The binding site on ClpS, an adapter protein of the ATP-dependent Clp protease, here from Myxococcia, poses a mixed chemical problem. Its helices and loops put acidic and basic groups close to aromatic and aliphatic ones, so an antibody has to cover the nonpolar surface without stranding polar groups that would otherwise be bonded to water.

The target sequence was: MPKKEGALERDLQTLDKPKVQRPRLYEVLLHNDDYTTQEFVVYVLMRFFHHDAAKARQIMLHVHTRGVGVAGVFTYEVAETKAQQTIRFAREHEMPLQASIRAQEGSGGGEGSADGGGRA

The starting antibody Fv was: VH: QVQLQQSGAELVRAGSSVKMSCKASGYDFTSSYMNWVKQRPGQGLEWIGYIFVQRNFTSYNEKFKGKTTLTVDRSSSTAYMQLRSLTSEDAAVYFCARLPGTSGNPRSNSGPSWGQGTTLTVSS VL: DIQMTQTTSSLSASLGDRVTISCRASQDIFNNLNWYQQKPDGTVKLLIYYTSNLYSGVPSRFSGSGSGTDYSLTISNLEHEDIATYFCQQSYSRPFTFGGGTKLEIK

Here is the predicted structure of the unmutated complex.
């Protein structure tokens, strides 16, 4: 099912982060809803987040039972792209699935926790 | 309590169109999905599709794309299904229904419910 | 499309009996299986969702079980009000699909 990824309107954001630190990592979150099918969530996790079937189903069940789950962890720009790809794909397939990103707690390069964790 | 009241039986000529209604009460119509299901004798039940009222967001069984259009009127809490180019294959009972979602999500306060059905007869 | 099969189209039992109605999916549906009751007057009600969860207001003599492709509905201590046709339905994959139904009669 080849789909051309469309250009998404985006705001350029200025992040106030130390210039010499390694990039912070961001989690892509999938949010549970009553109507997105389990099959679709598994497919998204395999196609856009490159999990095998077993891992994809594990994450899907976590989203289902806990309300939210981490689909993957990436640099800011990649995480944003993955979240928007997921949302656009869901809408093309008539699914209400929502995705968001947040900063991964304790991420950053090198030694120690430079970013304090848990922020978006 | 949730109630889905469907419009009365229809007798319609082959080749024409019909629009039937499903009036909802007893729950938050706007934040819900409305499903439509076809039942012919001997053919069992077929899911036609659903509409998410808040956004007029629809999903159709591919078999029924081109045959059906699902709409809503929020001000009257009424869902509609239009069938076009009627043939004898369209003669059936049609239900509107709130079906369970993909989970027993605790945020869903309104239970599943089915309308009483609208019988469609197609004449030549 | 996922095909749902109820091989028993009609079933006859006595008051007080325990009956089991089977439903098979053409592929794994990971417990995304619902059961409905259609009374002779045509009214339809949900009985069981997600394989084994009893819907509110449904008598406890109804229960559901299964996994993978094989699912069942069990009715214990049959009563006259249980005269109906029972349908399974999968919600794993669109289009959602129903079994052909099992008509229960009380002799």
């Amino acid at each position: 099912m080849p789909k051309k990824e469309g250009a998404l309107e985006r705001d350029l954001q200025t992040l106030d982060k130390p210039k010499v630190q390694r990039p912070r990592l961001y989690e892509v979150l999938l949010h549970n809803d009553d109507y997105t099918t389990q099959e679709f969530v598994v497919y998204v996790l395999m196609r856009f987040f490159h999990h095998d079937a077993a891992k994809a189903r594990q994450i899907m069940l976590h989203v289902h039972t806990r309300g939210v789950g981490v689909a993957g962890v990436f640099t800011y720009e990649v995480a944003e792209t993955k979240a928007q790809q997921t949302i656009r794909f869901a809408r093309e397939h008539e699914m209400p699935l929502q995705a968001s990103i947040r900063a991964q707690e304790g991420s950053g390069g090198g030694e120690g926790s430079a970013d304090g964790g848990g922020r978006a | 309590q949730v109630q889905l009241q469907q419009s009365g039986a229809e007798l319609v000529r082959a080749g024409s169109s019909v629009k039937m209604s499903c009036k909802a009460s007893g729950y938050d119509f706007t934040s819900s999905y409305m499903n439509w299901v076809k039942q012919r004798p001997g053919q069992g039940l077929e899911w036609i599709g659903y509409i998410f009222v808040q956004r007029n967001f629809t999903s159709y069984n591919e078999k029924f794309k081109g045959k059906t259009t699902l709409t809503v009127d929020r001000s009257s809490s009424t869902a509609y299904m239009q069938l076009r180019s009627l043939t004898s294959e369209d003669a059936a009972v049609y239900f509107c229904a709130r079906l369970p979602g993909t989970s027993g999500n605790p945020r869903s306060n309104s239970g599943p419910s089915w309308g009483q059905g609208t019988t469609l007869t197609v004449s030549s | 499309d996922i095909q749902m099969t109820q091989t028993t189209s009609s079933l006859s039992a006595s008051l007080g009996d325990r009956v089991t109605i089977s439903c098979r999916a053409s592929q794994d549906i990971f417990n995304n299986l619902n059961w409905y009751q259609q009374k002779p007057d045509g009214t339809v009600k949900l009985l069981i969702y997600y394989t084994s969860n009893l819907y509110s207001g449904v008598p406890s003599r109804f229960s559901g079980s299964g996994s993978g492709t094989d699912y069942s509905l069990t009715i214990s201590n049959l009563e006259h009000e249980d005269i109906a046709t029972y349908f399974c339905q999968q919600s794993y994959s669109r289009p959602f699909t129903f079994g052909g139904g099992t008509k229960l009669e009380i002799k």

HC and LC denote the antibody's heavy and light chains, and numbering runs sequentially along each chain. All structures and binding changes described here were predicted by computation, and none was observed in an experiment. Each mutant was made from, and compared with, the best design up to that point, called the parent sequence.

The first mutant combined HC Phe57→Trp with LC Tyr92→Glu and gave a large predicted loss. In the parent, Phe57 in CDR-H2 lay against target Glu94 and Met95, and Tyr92 in CDR-L3 against target Gln38 and Glu39. The mutant had no reliable binding geometry, so its contacts were unknown. A new carboxylate beside Glu39 may have been repelled, or the larger indole may have fitted poorly.

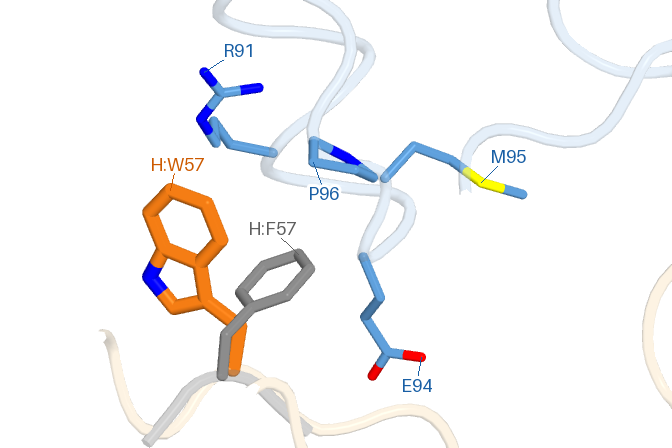
HC Phe57→Trp is overlaid on the parent's pose near target Arg91, Glu94, Met95 and Pro96, with the old side chain gray, the new one orange and the target blue. Dashes in these pictures mark polar contacts in a single prediction; the description keeps to bonds found in a majority of the models.

With HC Asn105→Met, LC Tyr50→Glu and LC Tyr92→Met, the modelled interface deteriorated sharply. Asn105 had only grazed target Asn32 and Asp34, but LC Tyr50 had hydrogen-bonded to target Gln38. The mutant could not be placed with confidence. Removing both tyrosines plausibly stripped away much of the light chain's support around Gln38.

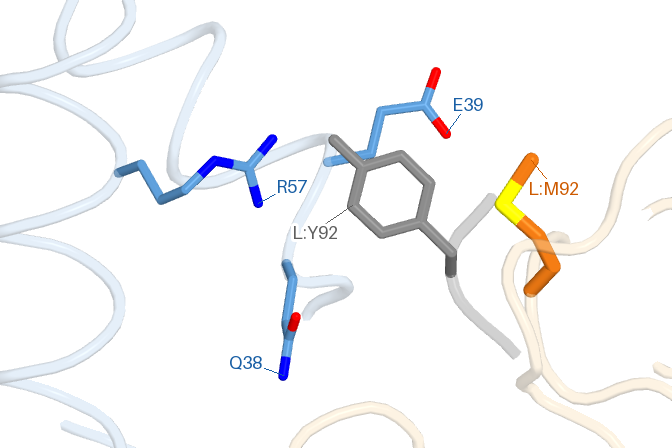
LC Tyr92→Met is shown with target Gln38, Glu39 and Arg57.

HC Arg55→Ala with LC Phe30→Thr ranked far lower. Arg55 in CDR-H2 had sat near target Arg91, so alanine might have relieved a repulsion between positive charges. However, Phe30 in CDR-L1 had rested on target Arg57, and threonine offers no broad face for an arginine to lie against. No dependable pose emerged to show which change mattered.

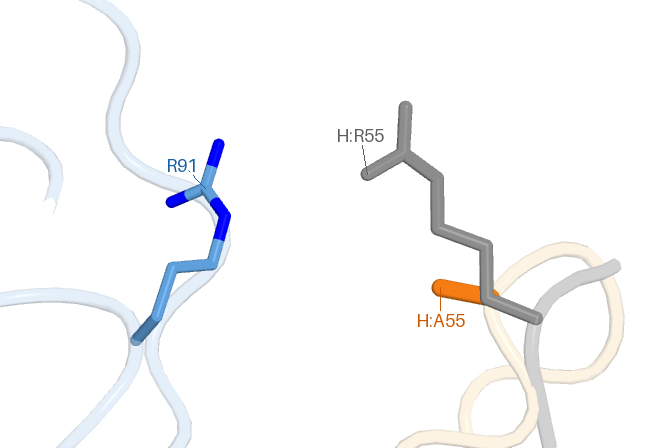
HC Arg55→Ala is overlaid on the parent's pose beside target Arg91.

Pairing HC Arg55→Ala with LC Tyr92→Lys was predicted to destabilize the complex greatly. On paper, this removed the like charge near target Arg91 and offered target Glu39 a positive partner. It also traded a packed ring for a flexible chain that is costly to desolvate. The binding geometry was again uncertain, and charge matching alone had been a poor guide.

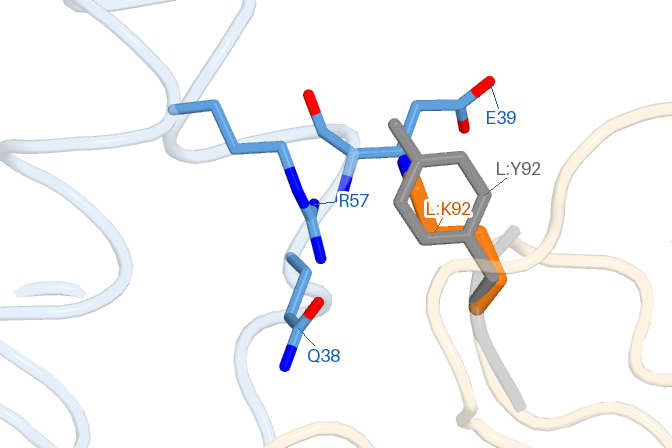
LC Tyr92→Lys is overlaid on the parent's pose with target Gln38, Glu39 and Arg57.

HC Tyr33→Asn and HC Ser59→Glu together made the modelled interaction much weaker. Tyr33 in CDR-H1 had covered target Tyr35 and Pro96, while Ser59 in CDR-H2 had hydrogen-bonded to target Glu94. No trustworthy pose was found, but replacing a hydroxyl donor with a carboxylate next to another carboxylate was a plausible source of trouble.

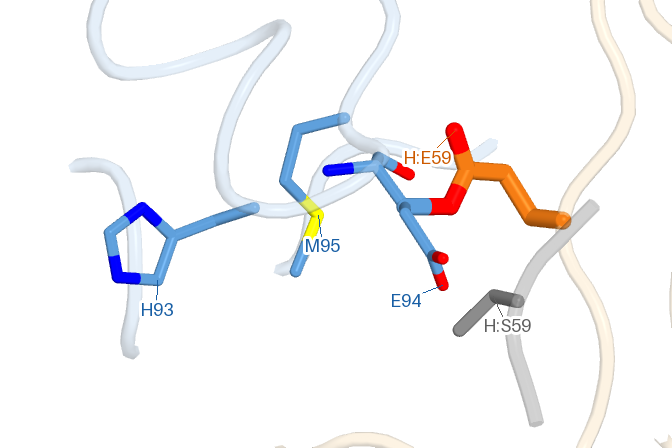
HC Ser59→Glu is shown with target His93, Glu94 and Met95.

The combination of HC Tyr33→Leu, LC Ser91→Asp and LC Tyr92→Phe produced a large predicted loss. Leucine preserved hydrophobicity and phenylalanine preserved a ring, whereas aspartate put a charge where serine had just brushed target Thr37. With the pose unresolved, the cause stayed open. None of these mutants was kept, so the starting design remained the parent sequence.

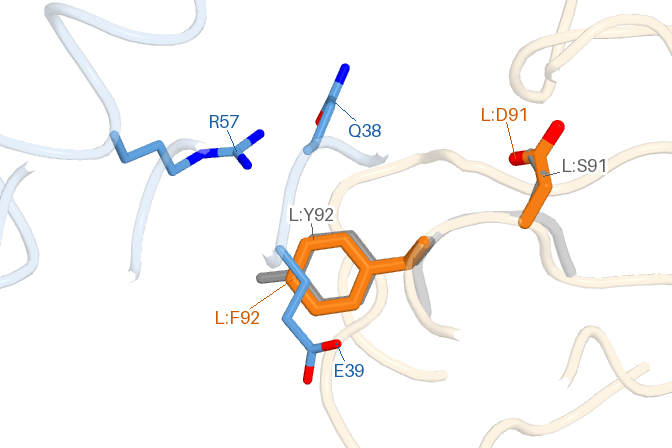
LC Tyr92→Phe and LC Ser91→Asp are shown with target Gln38, Glu39 and Arg57.

HC Tyr50→Trp with HC Phe52→Gly, both in CDR-H2, gave a predicted gain. Tyr50 had hydrogen-bonded to the backbone of target Glu94, whereas Trp50 packed against target Tyr35. Position 52 made no steady contact before or after. The broad indole may have suited its aromatic neighbour, and glycine may have made room for it, though neither was tried alone. Both substitutions entered the parent sequence.

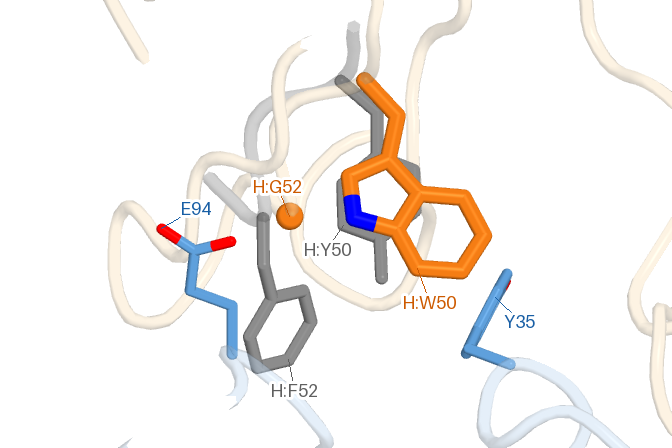
HC Tyr50→Trp and HC Phe52→Gly are shown with target Tyr35 and Glu94.

HC Ser103→Asp, Gly104→Val and Arg107→Lys, all in CDR-H3, ranked far below this new parent. Ser103 had packed on target His64, but Asp103 only skimmed it and target Asn32, Asp33 and Asp34. Val104 made just a glancing contact with His64, and position 107 stayed out of steady contact. A negative charge beside the target's aspartates was the likeliest liability, and the mutant was dropped.

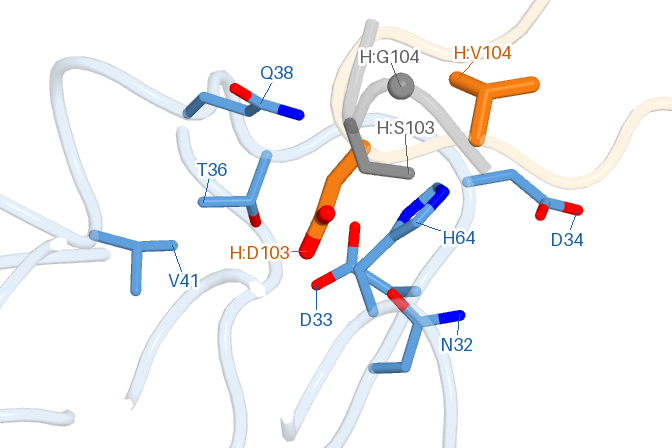
HC Ser103→Asp and HC Gly104→Val are shown with target residues including Asp33, Asp34 and His64.

The modelled interface improved with HC Gln54→Glu and LC Arg94→Lys. In CDR-L3, Arg94 had formed a salt bridge with target Glu94 and a hydrogen bond to the backbone of target His93. Lys94 bonded to the Glu94 backbone instead and kept the packing on target Met95. HC position 54 had no steady contact in either form. These contacts did not explain the gain, since a salt bridge had disappeared, but both substitutions were carried forward.

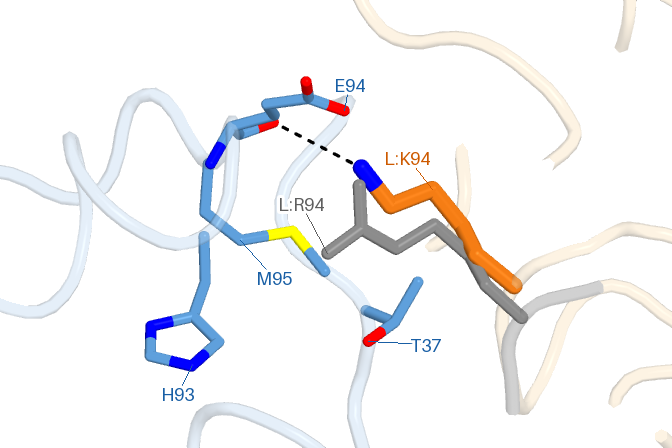
LC Arg94→Lys is shown with target Thr37, His93, Glu94 and Met95.

HC Thr102→Tyr with LC Tyr92→Asn was predicted to destabilize the complex severely. Thr102 in CDR-H3 had hydrogen-bonded to the backbone of target Asp34 and Thr36 and packed on target Tyr35 and Thr37. Tyrosine kept the main-chain bond to Asp34 and packed on Thr36, Thr37 and His64, but lost threonine's side-chain bonds. Asn92 hardly reached target Gln38 and Glu39, although LC Ser93 now leaned on Glu39. Both chains had apparently given up a close fit, and the parent was retained.

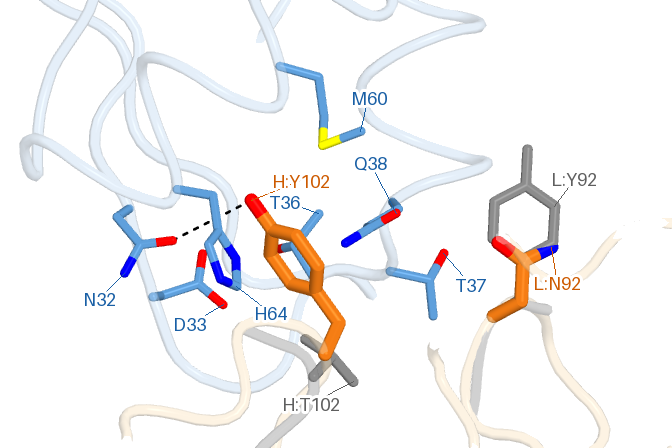
HC Thr102→Tyr and LC Tyr92→Asn are shown with target residues including Thr36, Thr37, Gln38 and His64.

For HC Gly101→Leu with HC Gly104→His, the modelled interaction got weaker. Leu101, like the glycine, only grazed target Asp34. His104 packed on and hydrogen-bonded to target His64, replacing a bond from the glycine backbone. HC Thr102 and Ser103 picked up contacts, but Ser103 lost its packing on His64, and HC Tyr33 and Ser108 lost bonds to target Tyr35 and Asp34, respectively. The loop seemed to have rearranged at a net cost, so neither change was kept.

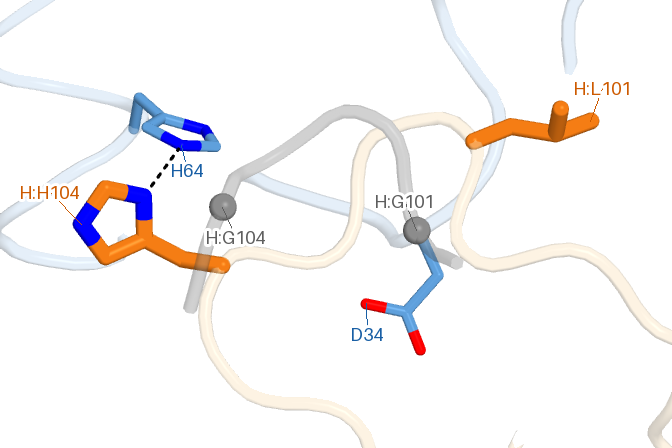
HC Gly104→His and HC Gly101→Leu are shown with target Asp34 and His64.

A large predicted loss followed HC Ser103→Arg with LC Ser93→Tyr. Ser103 had hydrogen-bonded to target Asp34 and His64. Arginine lost the Asp34 bond but spread widely, bonding to target Asn32 and the backbone of Asp33 and Thr36 and packing as far as Val41. Tyr93 exchanged a hydrogen bond to target Glu39 for packing, and HC Tyr33 left target Pro96. Burying arginine without a salt bridge, or depriving Glu39 of a donor, may have outweighed the added contacts. The parent stood.

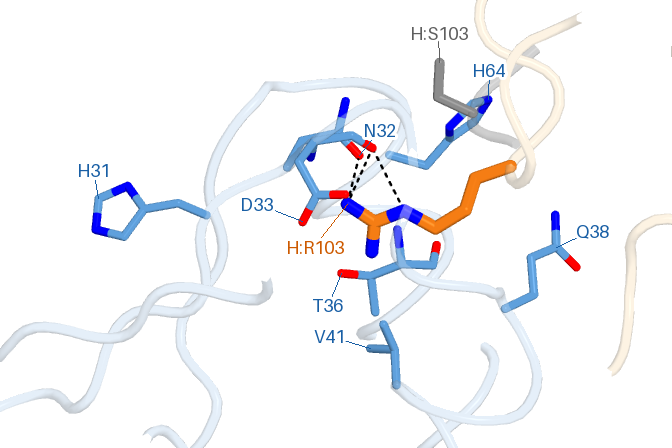
HC Ser103→Arg is shown with target residues including Asn32, Asp33, Thr36, Val41 and His64.

With HC Gly101→Val, Thr102→Ala and Ser103→Asp, the modelled interface deteriorated greatly. Val101 packed on target Tyr35 and Thr37, but Ala102 lost all of threonine's hydrogen bonds. Asp103 still engaged target His64, though no longer Asp34. Farther away, HC Ser59 parted from target Glu94 and HC Tyr33 lost its backbone bond to Tyr35. New packing apparently could not replace this polar network, and the mutant was discarded.

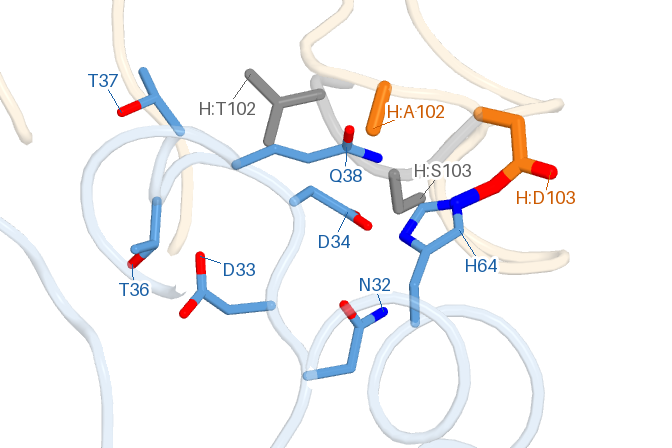
HC Thr102→Ala and HC Ser103→Asp are shown with target residues including Asp34, Thr36, Thr37 and His64.

HC Tyr33→Gly, HC Gly104→Pro and LC Phe30→Tyr together ranked higher and were kept. Gly33 gave up the packing on target Tyr35 and Pro96, and its backbone bond moved from Tyr35 to Asp34. HC Trp47 now packed on Tyr35, HC Trp50 reached Pro96, and HC Arg55 bonded to the Pro96 backbone. Pro104 traded a backbone bond to target His64 for packing on Thr65, while Tyr30 stayed on target Arg57. HC Ser59 lost a bond to target Glu94, and HC Thr102 lost its bonds to Asp34.

Removing the side chain at position 33 may have let the tryptophans close in. The earlier asparagine and leucine there had retained some bulk, lacked Trp50 and come with other substitutions, so they had not shown that tyrosine was essential. Proline may also have stiffened CDR-H3, and the credit could not be divided.

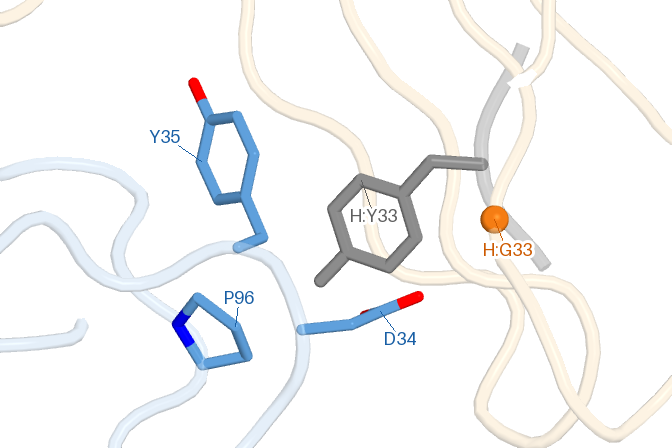
HC Tyr33→Gly is shown with target Asp34, Tyr35 and Pro96.

That mutant was the best design overall, with a confidently modelled interface and a large predicted gain over the start. It carried HC Gly33, Trp50, Gly52, Glu54 and Pro104, and LC Tyr30 and Lys94.

Its sequence was: VH: QVQLQQSGAELVRAGSSVKMSCKASGYDFTSSGMNWVKQRPGQGLEWIGWIGVERNFTSYNEKFKGKTTLTVDRSSSTAYMQLRSLTSEDAAVYFCARLPGTSPNPRSNSGPSWGQGTTLTVSS VL: DIQMTQTTSSLSASLGDRVTISCRASQDIYNNLNWYQQKPDGTVKLLIYYTSNLYSGVPSRFSGSGSGTDYSLTISNLEHEDIATYFCQQSYSKPFTFGGGTKLEIK

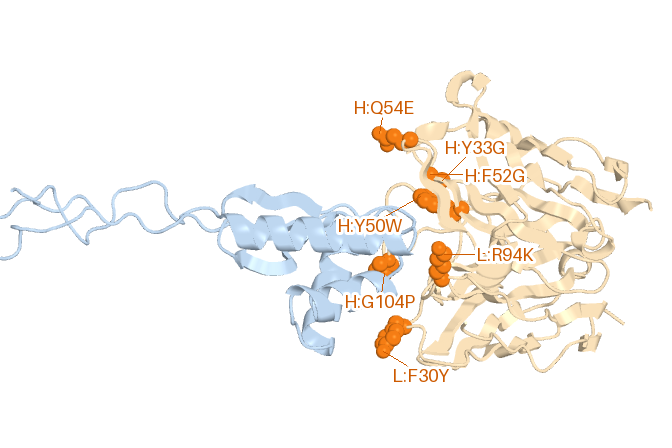
The whole final complex is shown with the target pale blue, the binder pale orange and the side chains that differ from the start as orange spheres.

Because substitutions always came in groups, the lessons for single positions were inferences. The predictions favored aromatic packing around target Tyr35 and Pro96, supplied by HC Trp47, Trp50 and Phe57 and LC Phe96, with glycine at HC 33 and 52. They favored positive or hydrogen-bonding partners for target Glu94, which in the final model met HC Ser59 and formed salt bridges with HC Lys65 and LC Lys94. HC Arg55 packed on target Pro96 and Gln98 despite the like charge nearby.

Along target Thr36, Thr37, His64 and Thr65, the preference was for small hydroxyl residues at HC 102 and 103, followed by proline. At target Gln38, Glu39 and Arg57, it was for tyrosines at LC 30 and 92, with LC Asn32 and Ser93 supplying hydrogen bonds. The predictions argued against placing carboxylates beside target Asp34, Glu39 or Glu94, enlarging HC 101 to 103, or replacing LC Tyr92.